Scientist: The target is a bacterial PemK/MazF family toxin from a type II toxin-antitoxin system.

Target sequence: MFGEVFICQFPFTSGTGSKIRPALVLFDLQQDAVICRVTSVSRTGMLDVTLHDWQAAGLLKPSVARLDRLVTAEKTIFLRRLGVLSATDLAAVRQAWNQHMTL

Starting minibinder: SLNRTPGELMGEMMELFREPGIPPEVSAWVTRKVEAKRGDPEAMRREAAFYVMVLRAIDEDEREQ

In silico complex, binder last:
Amino acid sequence: MFGEVFICQFPFTSGTGSKIRPALVLFDLQQDAVICRVTSVSRTGMLDVTLHDWQAAGLLKPSVARLDRLVTAEKTIFLRRLGVLSATDLAAVRQAWNQHMTL
Amino acid sequence: SLNRTPGELMGEMMELFREPGIPPEVSAWVTRKVEAKRGDPEAMRREAAFYVMVLRAIDEDEREQ
Repeated sequence: MFGEVFICQFPFTSGTGSKIRPALVLFDLQQDAVICRVTSVSRTGMLDVTLHDWQAAGLLKPSVARLDRLVTAEKTIFLRRLGVLSATDLAAVRQAWNQHMTL
Repeated sequence: SLNRTPGELMGEMMELFREPGIPPEVSAWVTRKVEAKRGDPEAMRREAAFYVMVLRAIDEDEREQ
């Protein structure tokens, strides 16, 4: 499940309504997953990973994975699988995670 | 919504594809995926509704930035 891209339905913190977003799975916790937000908005921060092969992953526009928008969520929010990141993009995600997401 | 025909949803998709940043090959590819369901109106409607939902989500995300 690591590297798979889903369309997810995130409930608002208010408890009413939801927002639909693509997300990248980072860790599969069986009933839950750790995911990060995927956006088409141009971003170049340390925790922003450009997805070069976005179309092959099933995304509709050039996209960025945001490692600082991290969520642990039940897999019930997963609406539909878009695809999986290329090996090159997975390596970039892994490298950014290992370099910056350390205590 | 559920009251929308496949043709109405296709029209909405085409409007959303006019947004800057959606490559023409992507819009053609999505259109082909929806049209591949032509023999099953309910499947066609569901597929079109899915892409409308995704396109609207992208548009909303970009406006929030």

Colleague: All structures and binding effects here come from computation rather than measurement.

Scientist: What does L55E/A57S/I58R/D61W, in the binder's helix 3, do to the interaction?

Colleague: It is predicted to loosen it greatly. Originally, L55, A57 and I58 rest against target I20, L60 and K61, while D61 forms salt bridges with target R21 and R37. The mutant has no reliable pose, so no single mutation can be blamed, and the starting design stays.

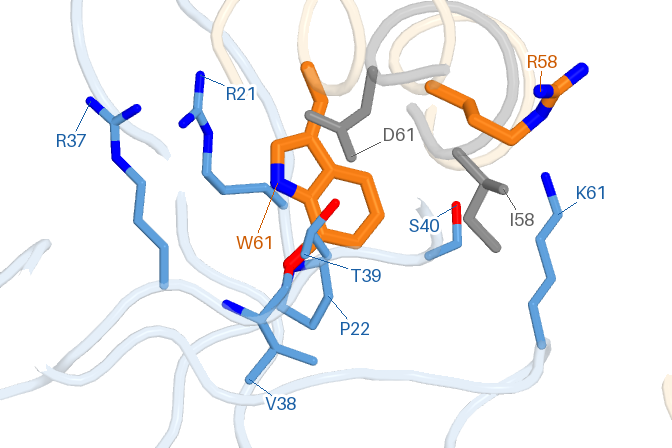
D61W and I58R near target R21, R37 and K61, with old side chains gray, new ones orange and target residues blue. These views use one predicted model apiece and draw its polar contacts as dashes; the discussion ignores those that don't recur across predictions.

Scientist: How does V26Y, in helix 2, affect the favourability of binding?

Colleague: Predicted favourability drops sharply. Valine nestles against target W54 and L60, whereas tyrosine yields no convincing complex, perhaps because its ring is too large.

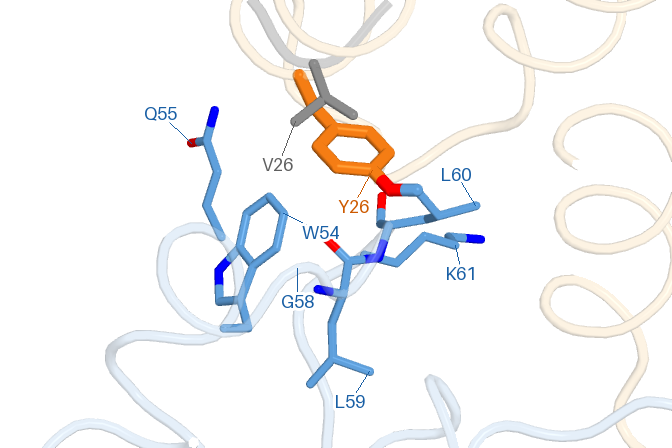
V26Y beside target W54, Q55 and L60.

Scientist: What would you expect F50Y/M53V/A57E/E62V, in helix 3, to do to binding strength?

Colleague: I expect much weaker binding, with no dependable pose. F50, M53 and A57 normally cover target I7, I20, L79, R80 and L82, and E62 bonds to target S40 and K61. Placing a charge beside nonpolar I20 is one possible cost.

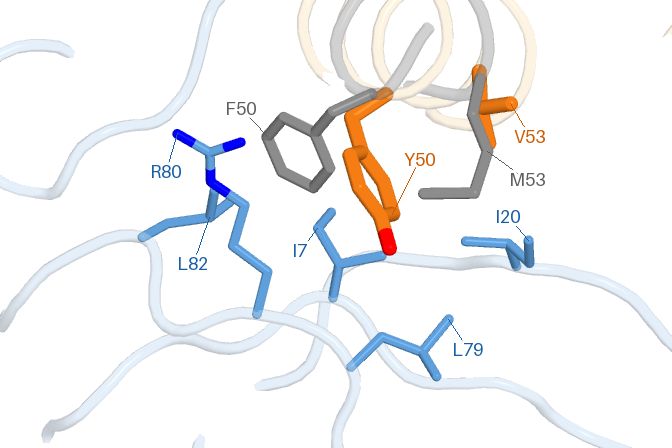
F50Y and M53V with target I7, I20, L79, R80 and L82.

Scientist: Would V54W, in helix 3, make the binder better?

Colleague: Yes, much better in the predictions, and it becomes the current lead. Tryptophan keeps valine's contacts with target I7 and L60 and also reaches P22, L59 and L82. Wider hydrophobic coverage plausibly outweighs losses elsewhere, including binder D61's hydrogen bond to target T39.

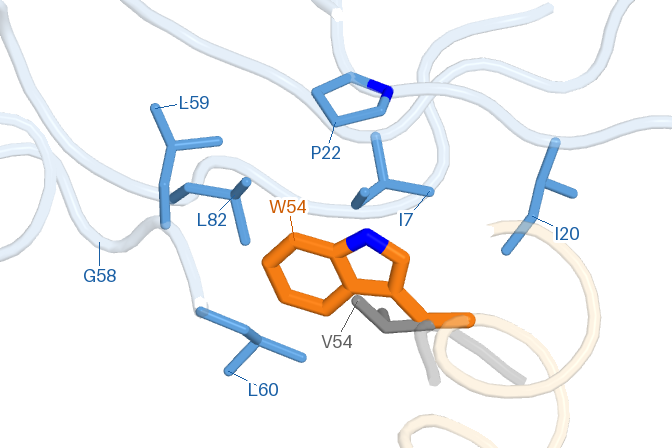
V54W among target I7, P22, L59, L60 and L82.

Scientist: What does the loop mutation R4M do to the interaction?

Colleague: Nothing notable; the modelled interaction holds. Neither side chain steadily touches the target, and the current lead keeps R4.

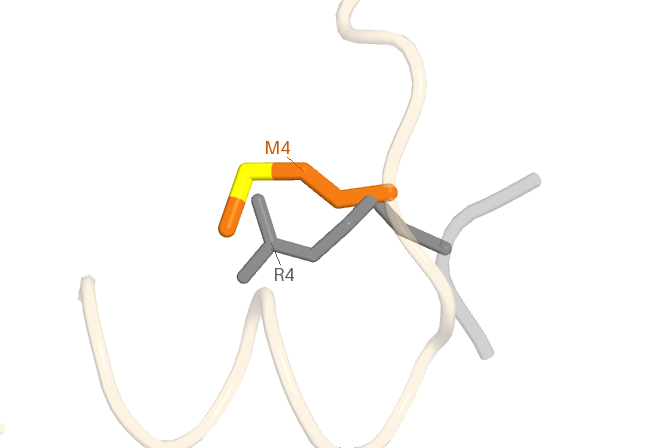
R4M, with no target residue close enough to draw.

Scientist: How is the favourability of binding affected by W29R/Y51W/W54V/D61E, across helices 2 and 3?

Colleague: It is computed to rise, making this the current lead. Binder position 54 returns to valine, touching only target I7, while W51 keeps tyrosine's contact with target L60 and adds L82. The longer E61 keeps the salt bridge to target R21, loses that to K19, lies against V41 and hydrogen-bonds to T39. Binder R29 just grazes target Q55. W51 may replace some of the removed tryptophan's packing, but no mutation's contribution is isolated.

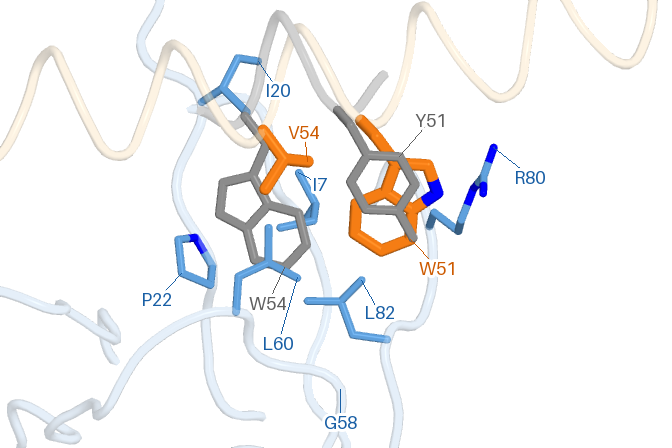
W54V and Y51W near target I7, L60 and L82.

Scientist: What should F50S, in helix 3, do to binding strength?

Colleague: It is expected to weaken it greatly. Phenylalanine lies against target I7, R80 and L82. Serine offers only a hydrogen bond to R80, apparently a poor exchange for that packing.

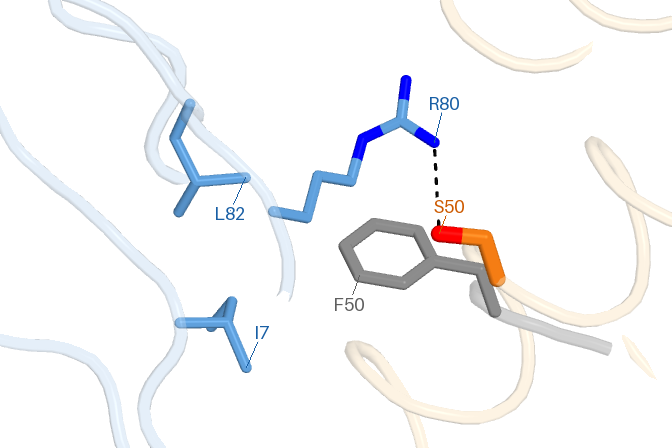
F50S with target I7, R80 and L82.

Scientist: Would E60V, in the same helix, improve the binder?

Colleague: Probably not; the prediction is worse. E60 only brushes target R21, but with valine, binder E61 stops packing against that arginine and binder E64 loses its salt bridge to it. The acid may help position R21 for its neighbours.

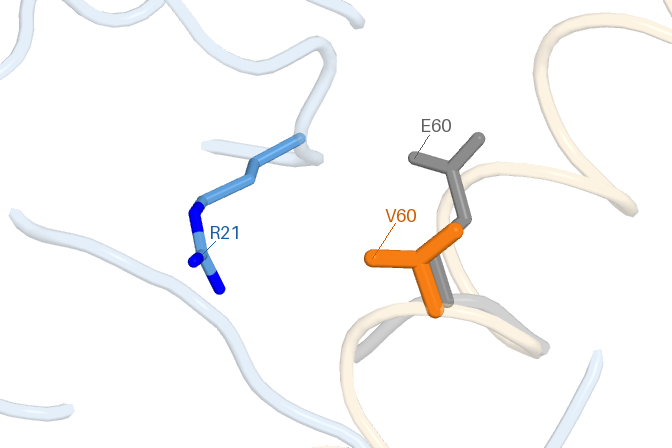
E60V beside target R21.

Scientist: Tell me what F50L does to the interaction.

Colleague: The predicted interaction loosens sharply. Leucine retains target R80 but misses I7 and L82, and binder M53 loses target L79. Hydrophobicity alone seems insufficient without the ring's reach and shape.

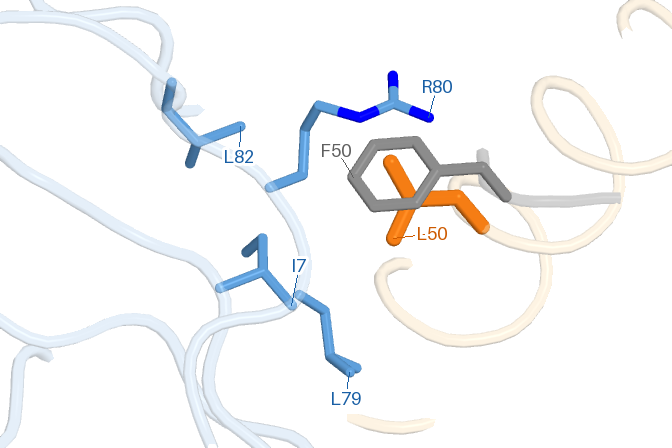
F50L near target I7, L79, R80 and L82.

Scientist: How does R29F, in helix 2, affect the favourability of binding?

Colleague: It goes down in the model. Arginine skims target Q55, whereas phenylalanine finds no steady partner, and binder V26 also loses Q55. A polar residue may suit this edge better.

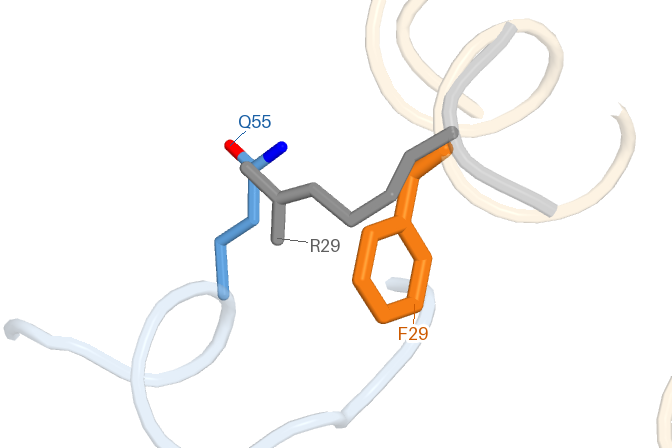
R29F beside target Q55.

Scientist: What would you expect P20L, in helix 1, to do to binding strength?

Colleague: I expect stronger binding, and this becomes the current lead. Either residue hydrogen-bonds to target K61 through its own backbone. Binder P23 and F50 lose packing against target W54 and L82, respectively, so the contacts do not explain the gain.

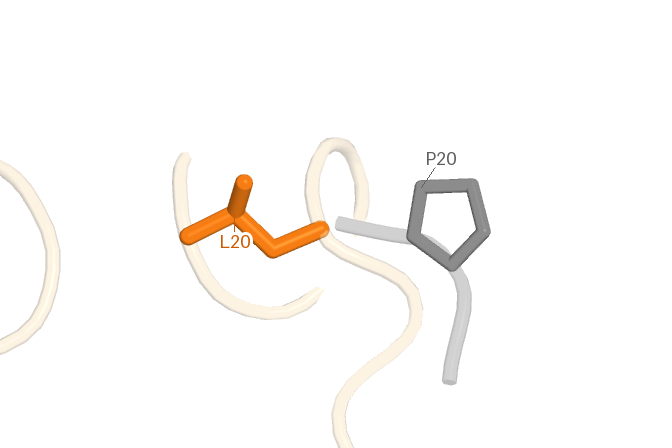
P20L, with no target residue near enough to draw.

Scientist: Would V26H make the binder better?

Colleague: Probably not; it is predicted to be far worse. Histidine keeps target W54 and Q55, even hydrogen-bonding to Q55, but loses L60. Together with tyrosine's result, this suggests a site suited to a compact nonpolar residue.

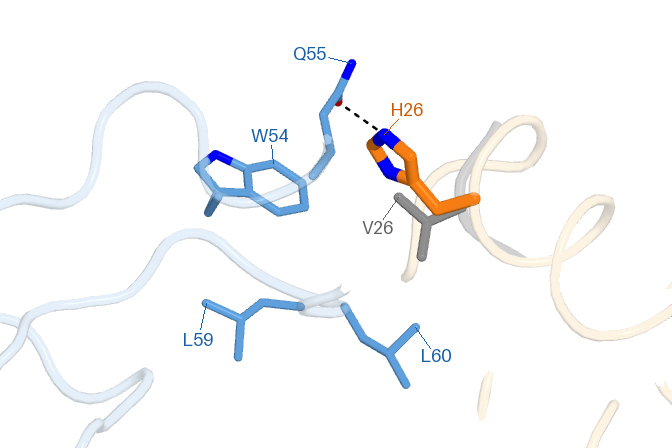
V26H with target W54, Q55 and L60.

Scientist: What does E25H/V26S/A57F/E62Y, across helices 2 and 3, do to the interaction?

Colleague: It greatly loosens the modelled interaction and shifts the pose. Y62 trades a salt bridge with target K61 for broad contact including P22, T39 and L60. H25 meets target Q55, S26 bonds to target L60's backbone, and F57 stays on target I20. However, binder F50, W51 and M53 lose target I7, L82 and L79, respectively. The new contacts apparently cannot repay that disruption.

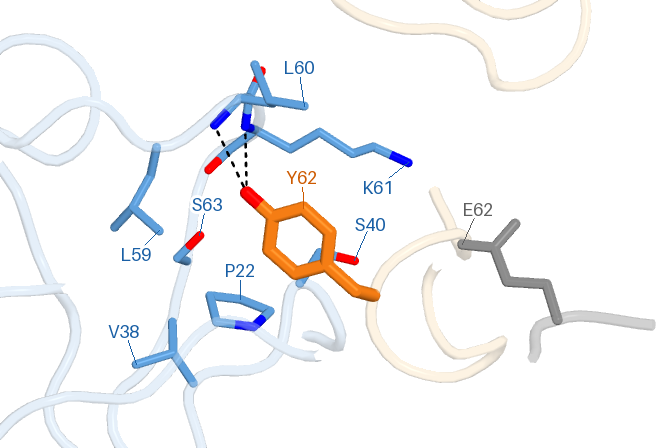
E62Y near target P22, S40, L60 and K61, with the old binder laid onto the new pose.

Scientist: How is the favourability of binding affected by F50M?

Colleague: It is predicted to fall. Methionine keeps target R80 but loses I7, as serine and leucine do, and binder M53 slips off target L79. A flexible chain seems an incomplete substitute for the ring.

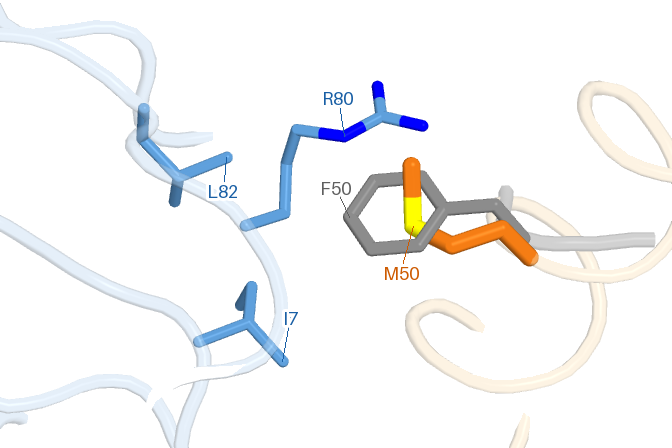
F50M beside target I7, R80 and L82.

Scientist: What might the loop mutation P23S do to binding strength, if anything?

Colleague: I expect essentially nothing. Proline only grazes target W54 and L60, and serine makes no lasting contact. Binder E25 gains a hydrogen bond to target Q55 without evident benefit, so P23 stays.

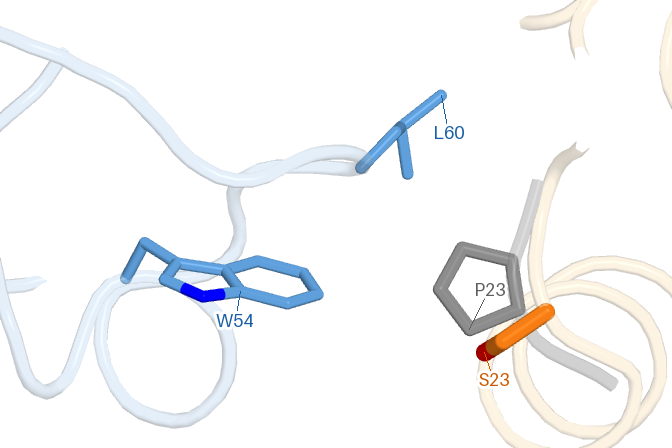
P23S near target W54 and L60.

Scientist: Would I58M/E61S/E62D/E64S, in helix 3, improve the binder?

Colleague: Probably not; the prediction is far worse. M58 still touches target L60, and D62 preserves the bonds to target S40 and K61. Both serines give up salt bridges to target R21, a plausible cause, though these mutations are not separated.

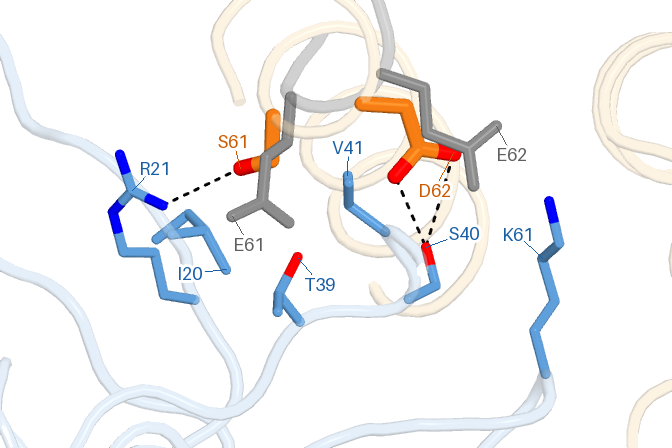
E61S and E62D with target R21, T39, S40 and K61.

Scientist: What does E61M do to the interaction?

Colleague: The computed interaction holds, and the current lead keeps E61. Methionine gives up the salt bridge to target R21 and hydrogen bond to T39, but lies against both and P22. Packing may compensate, especially with binder E64 still pairing with R21.

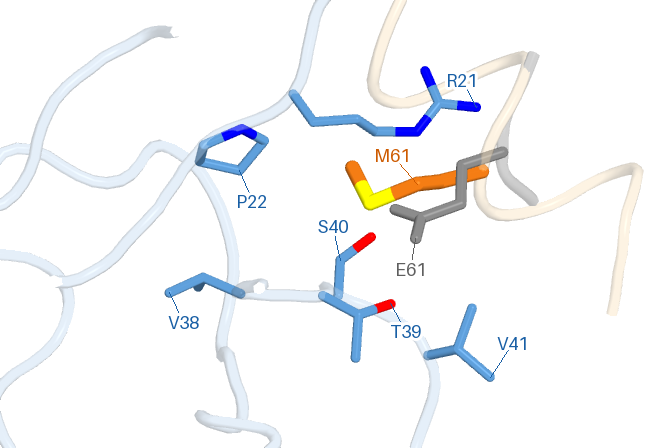
E61M among target R21, P22, T39 and V41.

Scientist: How does E25K/F50A/M53F/L55Q, across helices 2 and 3, affect the favourability of binding?

Colleague: Predicted favourability falls steeply, leaving no trustworthy pose. E25 is peripheral, but F50 covers target I7 and R80, M53 covers target I20 and L79, and L55 meets target L60. Disturbing these together probably undermines the hydrophobic face.

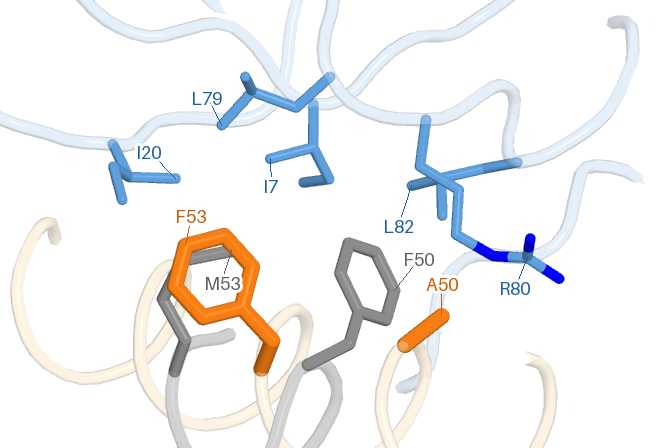
M53F and F50A near target I7, I20, L79 and R80.

Scientist: Which design is best overall?

Colleague: The one carrying P20L/W29R/Y51W/D61E, predicted to bind far better than the start.

Its sequence: SLNRTPGELMGEMMELFRELGIPPEVSARVTRKVEAKRGDPEAMRREAAFWVMVLRAIDEEEREQ

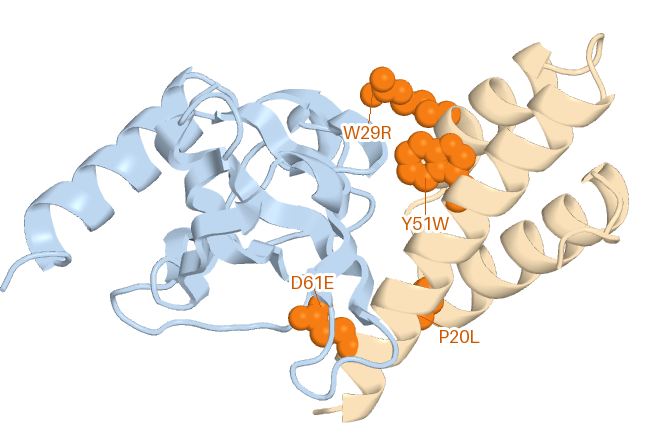
The whole final complex, target pale blue and binder pale orange, with side chains that differ from the start as orange spheres.

Scientist: What does this target want from a binder?

Colleague: The predictions favour a hydrophobic face on helix 3, where binder F50, W51, M53, V54, L55, A57 and I58 cover target I7, I20, L60, L79 and L82. Position 50 prefers phenylalanine, and tryptophan appears at either 54 or 51 in improved designs. On helix 2, position 26 prefers compact valine against target W54 and L60.

Around that face, they favour acids near the target's basic residues: binder E47 by R80, E62 by K61, and E60, E61 and E64 by R21, although methionine also serves at 61. Binder L20 and R29 are preferred for less clear reasons. They argue against removing the ring at 50, putting bulky polar residues at 26, stripping several acids together, or adding contacts at the expense of the central packing.